# Shaping a nanobody against a DUF1858 domain-containing protein

A lysine stands out from a helix of our target, a DUF1858 domain-containing protein, beside a patch rich in valine and methionine. What should a nanobody offer such a surface? Every structure and binding effect here is inferred by computation, not observed in an experiment.

Target sequence: MKEVDLKKSVHDLTETYPELIGILKELGFLGVANGVMRNTVGRVTTIPQGAQKMGKDLGEVIKILEASGFQIKP

Starting nanobody: QLQLVESGGGLVQAGGSLRLSCTASGSAEYAGWFRQGPGKEREFVASIDLDLGSTYYVDSVKGRFTISRDNAKNTLYLQMNSLKSEDTAVYYCAAGGGWSEKPFEHWGKGTRVTVSS

Predicted starting complex, target first:
């Protein structure tokens, strides 16, 4: 089963699970498809941090990740 | 338009230290330092979440360089210690406001660092 550790950076998660790129883009991480963005800003951003900055409810983000087949590690 | 001005570059012997500064005309969510050595492409050095203080460094500078900020002064710093000749480059600061499709929307003009052996 695929696992999203919410303490990991967007960079590390998308390296492990490339399919997260499309999912995160739909969740509002518009620049995640850009490799430079992932390798710079993505290295200092976690999903909860990015959700907060974008004003997204983390609970909704988690539901979408779970619906996509990921188990969530808080 | 956010403007960024670097300073603090200069000539330094190998093993020495320099502190670069980057003063911004306003606030941003993320910032970073890049560098371009002679005959090389510009490369990423370090990034910081300006709100939370989380940092990242490329392997070649880990343990030697420290990125930091003073949000009250809209100023970004790069403390460079144990400098090597391969650190010779023009150093650029860059900043952006969140997750846009372009990484770092605003760039400084650069400050030159020369490390002599």
């Amino acid at each position: 089963m695929k696992e999203v550790d919410l303490k990991k950076s967007v960079h590390d998660l998308t390296e492990t699970y490339p399919e997260l790129i499309g999912i995160l883009k739909e969740l509002g991480f518009l620049g995640v498809a850009n490799g430079v963005m992932r390798n710079t800003v993505g290295r200092v951003t976690t999903i909860p941090q990015g959700a907060q900055k974008m004003g997204k409810d983390l609970g909704e983000v988690i539901k979408i990740l779970e619906a996509s087949g990921f188990q969530i590690k808080p | 338009q956010l403007q960024l001005v670097e300073s603090g570059g200069g000539l330094v012997q190998a093993g020495g230290s320099l502190r670069l500064s980057c003063t911004a005309s306003g606030s941003a969510e993320y910032a970073g330092w890049f560098r371009q050595g002679p005959g090389k492409e510009r490369e990423f050095v370090a990034s910081i979440d300006l709100d939370l203080g989380s940092t990242y460094y490329v392997d070649s500078v880990k343990g030697r360089f420290t990125i930091s900020r003073d949000n009250a002064k809209n100023t970004l710093y790069l403390q460079m210690n144990s400098l090597k000749s391969e650190d010779t480059a023009v150093y650029y600061c860059a900043a952006g406001g969140g997750w846009s499709e372009k990484p770092f929307e605003h760039w400084g003009k650069g400050t030159r660092v020369t490390v002599s052996s």

Numbering runs sequentially along each chain, without an antibody scheme. Initially, binder Asp49 and Asp51 form salt bridges with that lysine, Lys53, and binder Tyr30 rests against it. Binder Trp99, in the CDR3 loop, lies across the neighbouring patch. Each candidate carries replacements in the parent, the best nanobody so far.

## p.Ser54Asp/p.Tyr56Arg/p.Ser100Asn

What do two new charges and an amide do? The candidate ranks far worse, with no reliable pose. The parent's Tyr56 lies against target Arg43 and hydrogen-bonds to it. An arginine there might be repelled, although the three effects cannot be separated.

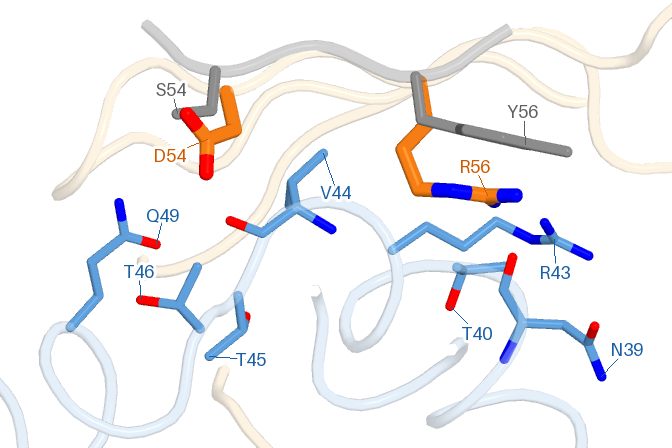
p.Tyr56Arg/p.Ser54Asp laid onto the parent's pose near target Arg43 and Val44, with old side chains gray, new ones orange and target residues blue. The close-ups each come from a single predicted structure, whose polar contacts are dashed; the text goes by what most predictions agree on, which may be fewer bonds.

## p.Glu29Asp/p.Pro103Gly/p.Phe104Tyr

What if we shorten an acid, remove a proline and add a hydroxyl? Predicted binding is greatly reduced, and no dependable complex emerges. In the parent, Pro103 meets target Asn34, Val36 and Met37, while Phe104 meets target Thr40 and Val41. Changing both may disturb that packing.

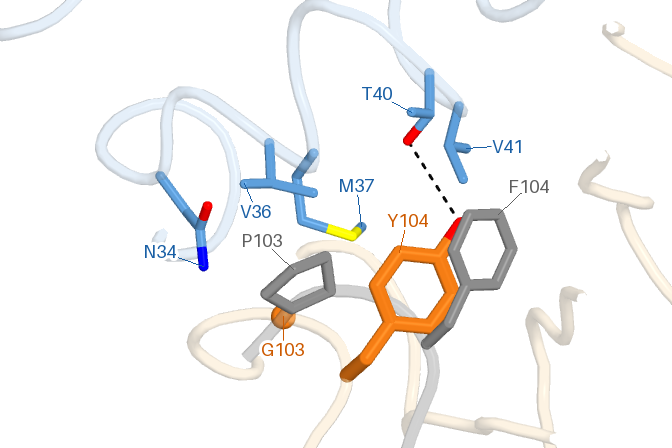
p.Phe104Tyr/p.Pro103Gly beside target Val36, Met37, Thr40 and Val41.

## p.Glu29Arg/p.Tyr56Asp/p.Gly98Gln

How does a charge reversal fare alongside a new acid and a glutamine? It ranks far worse, and its placement is uncertain. Binder Asp56 could in principle pair with target Arg43, but it lacks tyrosine's reach and broad ring.

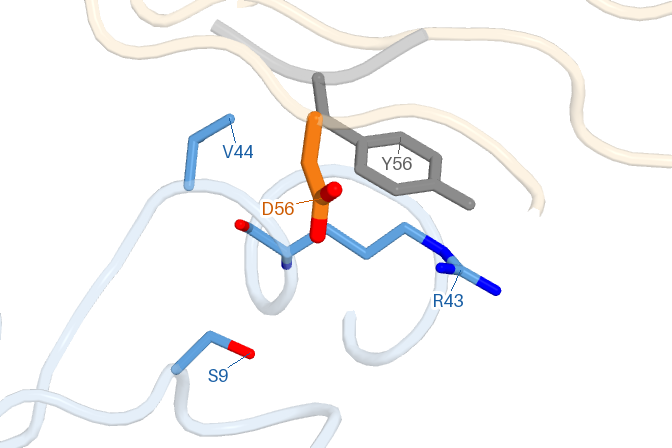
p.Tyr56Asp with target Ser9, Arg43 and Val44.

## p.Tyr30Gln/p.Trp99Leu/p.Glu101Tyr

What happens when two aromatic residues go and another arrives? This is predicted to diminish binding sharply, leaving no trustworthy pose. Binder Trp99 spans target residues including Phe29, Val32, Met37 and Val41, a surface leucine probably cannot cover. The binder also gives up Tyr30, which hydrogen-bonds to target Thr45.

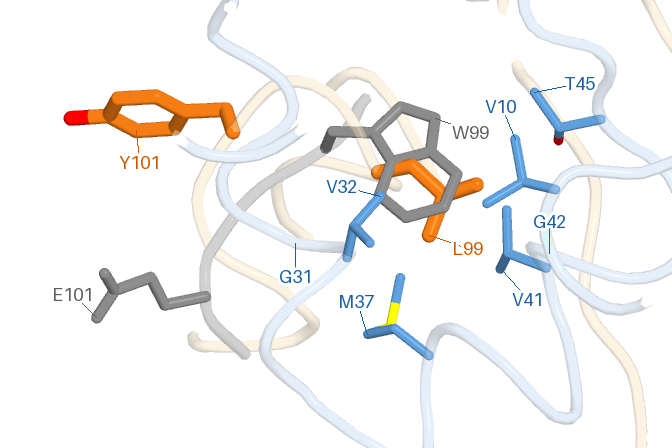
p.Trp99Leu/p.Glu101Tyr among target Val32, Met37, Val41 and Thr45.

## p.Glu29Asp/p.Glu101Ser/p.Pro103Gly

And three smaller residues? The candidate is predicted to bind far worse. Binder Gly103 only grazes the surface that proline covered. Backbone hydrogen bonds appear with target Leu30 and Gly31, however, so the contacts do not readily explain so large a drop.

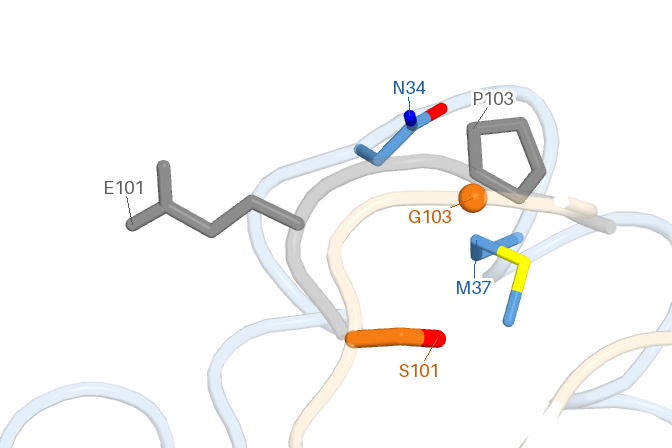
p.Glu101Ser/p.Pro103Gly near target Asn34 and Met37, with the parent laid onto the new pose.

## p.Asp49Ser

What does exchanging a CDR2 acid for serine do? Predicted binding is reduced. Binder Ser49 touches target Val44, but the salt bridge from this position to target Lys53 is gone. Since the replacement comes alone, it suggests that the charge pair is worth more than the added packing.

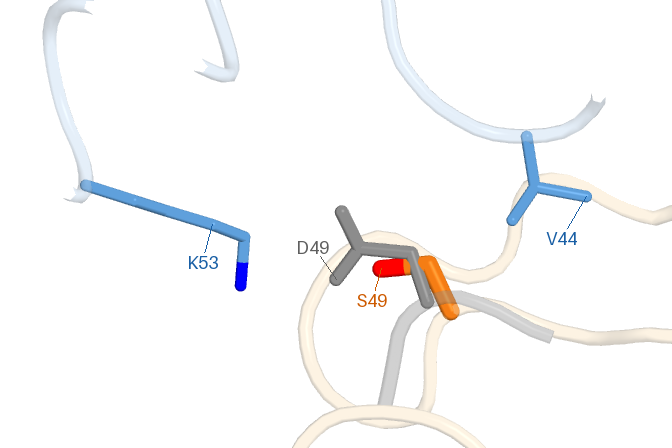
p.Asp49Ser with target Val44 and Lys53.

## p.Asp49Tyr/p.Tyr56Glu/p.Ser100Thr

Suppose acid and tyrosine trade places, with a threonine added elsewhere? The result ranks far worse and cannot be placed reliably. It removes partners of both target Lys53 and Arg43, a plausible double cost.

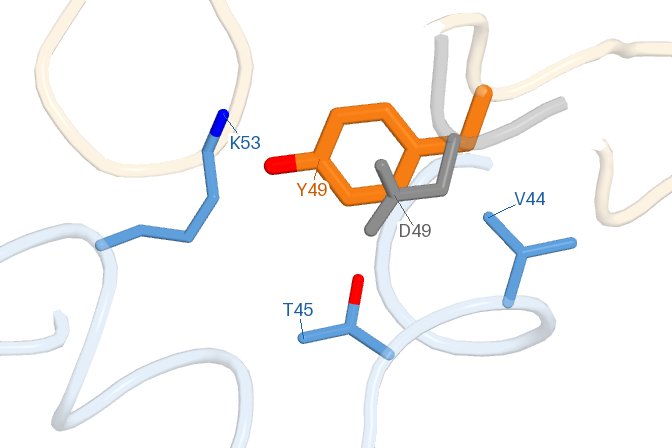
p.Asp49Tyr near target Val44, Thr45 and Lys53.

## p.Ser100Arg/p.Glu101Val/p.Lys102Ile

What comes of rewriting three consecutive CDR3 residues? The candidate ranks worse. Binder Val101 loses glutamate's contacts with target Leu30 and Asn34. Little seems to compensate: binder Arg100 merely brushes target Met54, and binder Ile102 finds no lasting partner.

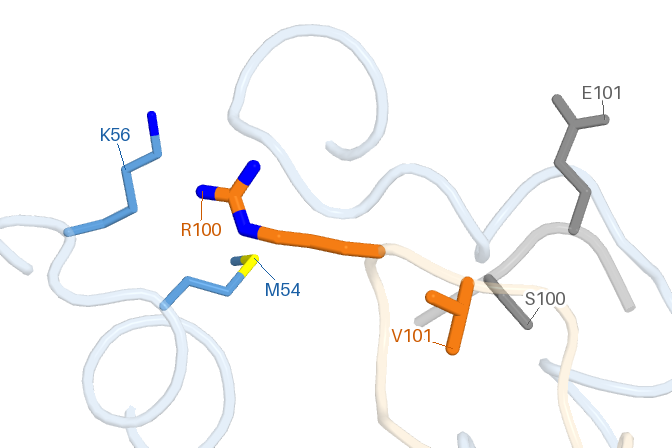
p.Glu101Val/p.Ser100Arg near target Met54 and Lys56, with the parent laid onto the new pose.

## p.Ser47Ile

How does isoleucine compare with serine at the base of CDR2? It is predicted to boost binding, and this candidate becomes the parent. A hydrogen bond to the backbone of target Thr40 gives way to packing against target Thr40, Val41 and Val44. A branched hydrocarbon apparently suits this largely nonpolar helix face better than a small hydroxyl group.

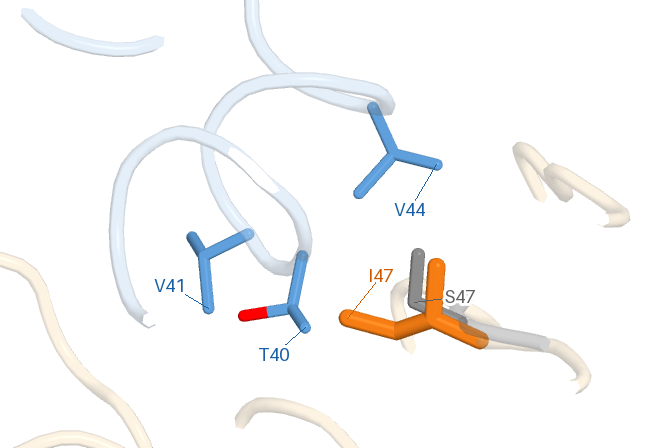
p.Ser47Ile beside target Thr40, Val41 and Val44.

## p.Ile47Thr/p.Ser100Arg/p.Lys102Leu

What about threonine there, with arginine and leucine in CDR3? Predicted binding is much reduced. Binder Thr47 keeps target Thr40 and Val44 but loses Val41. The smaller, more polar side chain may contribute, yet binder Arg100 gains a hydrogen bond to target Met54, so the contacts explain the loss only partly.

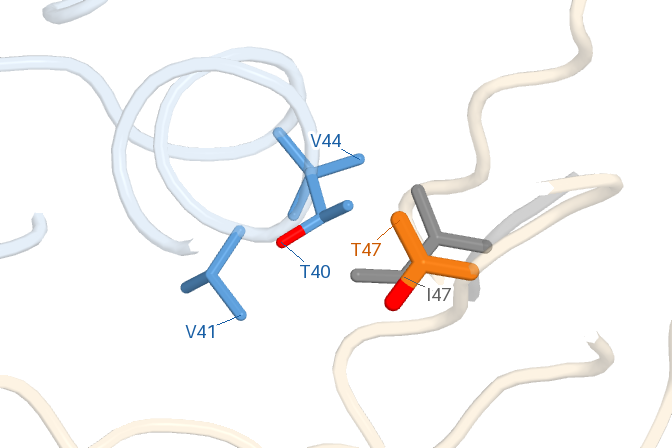
p.Ile47Thr with target Thr40, Val41 and Val44.

## p.Glu29Asp/p.Ser100Arg/p.Pro103Gly

How do these three familiar replacements behave together? They rank better, and all pass into the new parent. Binder Arg100 lies against target Met54 and hydrogen-bonds to the backbone of target Lys53. Proline's packing is lost, but binder Trp99 and Glu101 pair backbone to backbone with target Leu30 and Gly31, perhaps because glycine lets the loop resettle. Each replacement has also appeared in a poorer candidate, so the credit belongs to the combination in this parent.

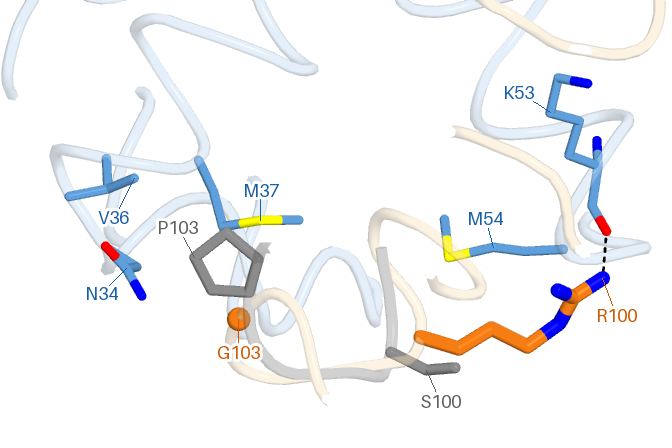
p.Pro103Gly/p.Ser100Arg with target Val36, Met37, Lys53 and Met54.

## p.Asp29Glu/p.Ile47Ser/p.Lys102Ile

What if two starting residues return and a lysine becomes isoleucine? The candidate ranks far worse, without a credible pose. Losing binder Ile47 from target Thr40 and Val44 is a likely contributor. The parent's Lys102 bonds to target Asn34 through its backbone, so that side chain's role is unclear.

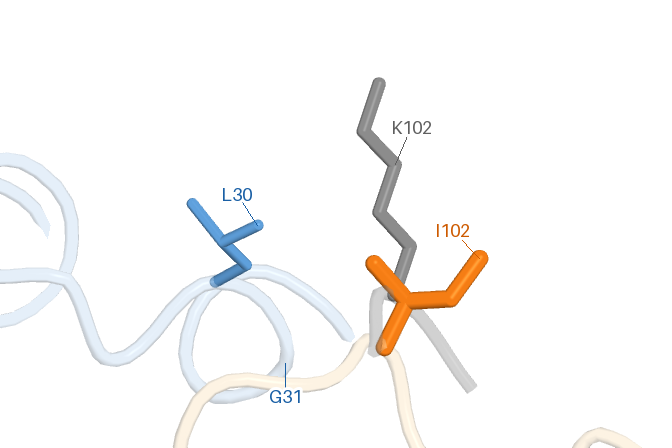
p.Lys102Ile laid onto the parent's pose near target Leu30 and Gly31.

## p.Ile47Leu/p.Gly98Met/p.Gly103Leu

What follows when isoleucine becomes its isomer and two glycines gain nonpolar side chains? Predicted binding falls steeply. Binder Leu47 still meets the same helix, and binder Met98 and Leu103 both reach target Met37 and Val41. Meanwhile, binder Trp99 loses target Val41 and Gly42, suggesting that the added bulk crowds it aside.

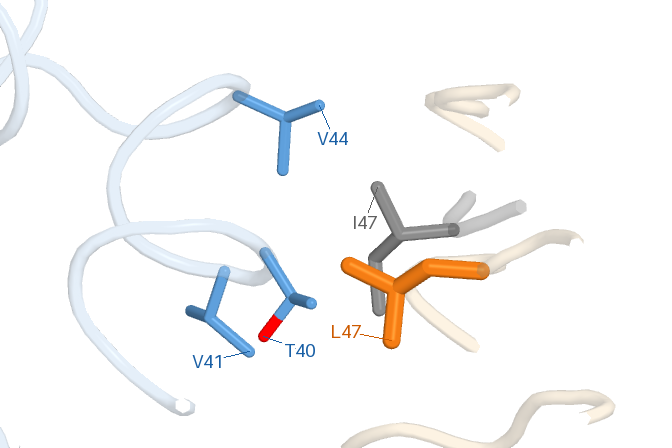
p.Ile47Leu beside target Thr40, Val41 and Val44.

## p.Ile47Asp/p.Arg100Tyr/p.Phe104Arg

How does redistributing charge across these positions play out? The candidate is predicted to bind far worse and has no convincing pose. Binder positions 47 and 104 both face target valines in the parent, where burying a charge would probably be costly. Binder Arg100, with its hydrogen bond, goes too.

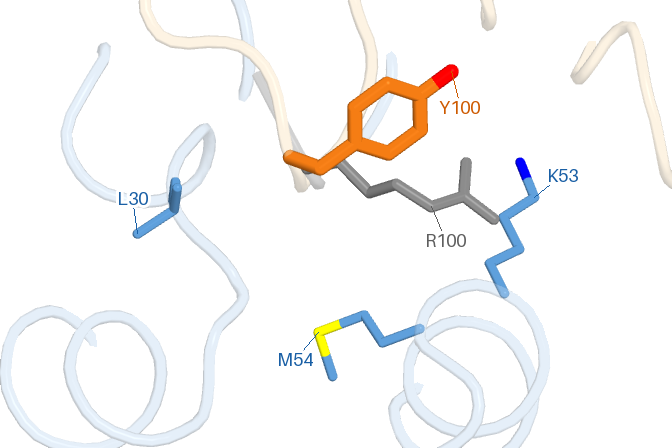
p.Arg100Tyr near target Leu30, Lys53 and Met54.

## p.Tyr56Phe

What is one hydroxyl worth? Predicted binding is essentially unchanged, and the parent keeps tyrosine. Binder Phe56 still rests against target Arg43 without the hydrogen bond, implying that the ring does most of the work.

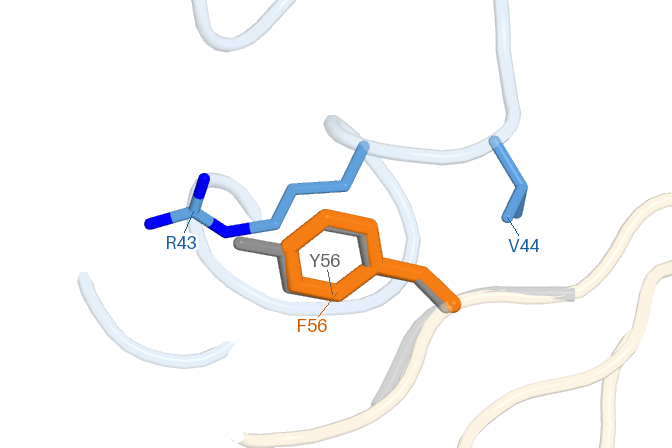
p.Tyr56Phe with target Arg43 and Val44.

## p.Gly96Val/p.Glu101Gly/p.Phe104Tyr

What if CDR3 gains a valine, sheds an acid and acquires a hydroxyl? Predicted binding is improved, and all three replacements are kept. Binder Val96 reaches target Met37, while binder Tyr104 touches target Val36 and hydrogen-bonds to target Thr40. Binder Gly101 retains the backbone bond to target Gly31, which needs no side chain. Added packing and polar pairing may both help, but neither is isolated.

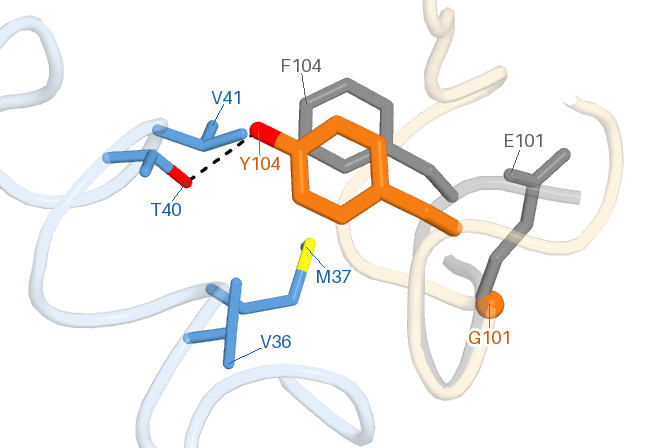
p.Phe104Tyr/p.Glu101Gly beside target Val36, Met37, Thr40 and Val41.

## The resulting nanobody

That candidate is the best overall and ranks far better than the start, with a confidently predicted interface. It carries p.Glu29Asp/p.Ser47Ile/p.Gly96Val/p.Ser100Arg/p.Glu101Gly/p.Pro103Gly/p.Phe104Tyr.

Final sequence: QLQLVESGGGLVQAGGSLRLSCTASGSADYAGWFRQGPGKEREFVAIIDLDLGSTYYVDSVKGRFTISRDNAKNTLYLQMNSLKSEDTAVYYCAAVGGWRGKGYEHWGKGTRVTVSS

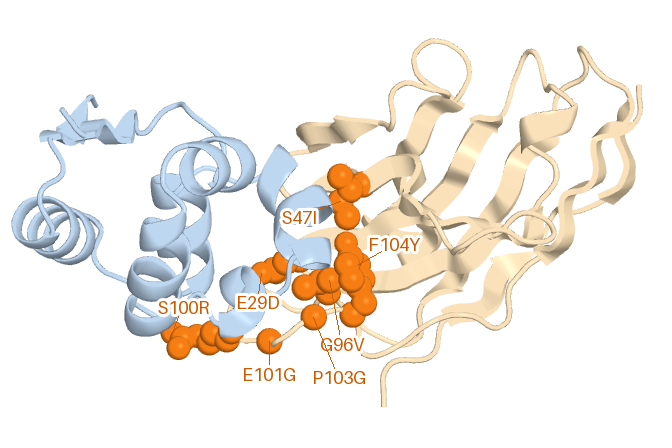
The whole final complex, with the target pale blue, the binder pale orange and side chains that differ from the start as orange spheres.

So what does this target want from a binder? The predictions favor nonpolar cover for its valines and methionines, supplied by binder Trp99, Tyr30 and Ile47. Around these, they favor acids at binder positions 49 and 51 for target Lys53, and an aromatic ring at 56 for target Arg43.

In CDR3, they favor Val96 against target Met37, Arg100 against target Met54, and Tyr104 bonded to target Thr40. Glycines sit at 101 and 103, and the loop's backbone pairs with target Leu30 and Gly31. These loop choices are supported only in combination.

The predictions argue against removing binder Asp49 or putting a small polar residue at 47. Less certainly, because the replacements come in groups, they disfavor charges at 56 or 104, a smaller residue at 99, and added bulk at both 98 and 103.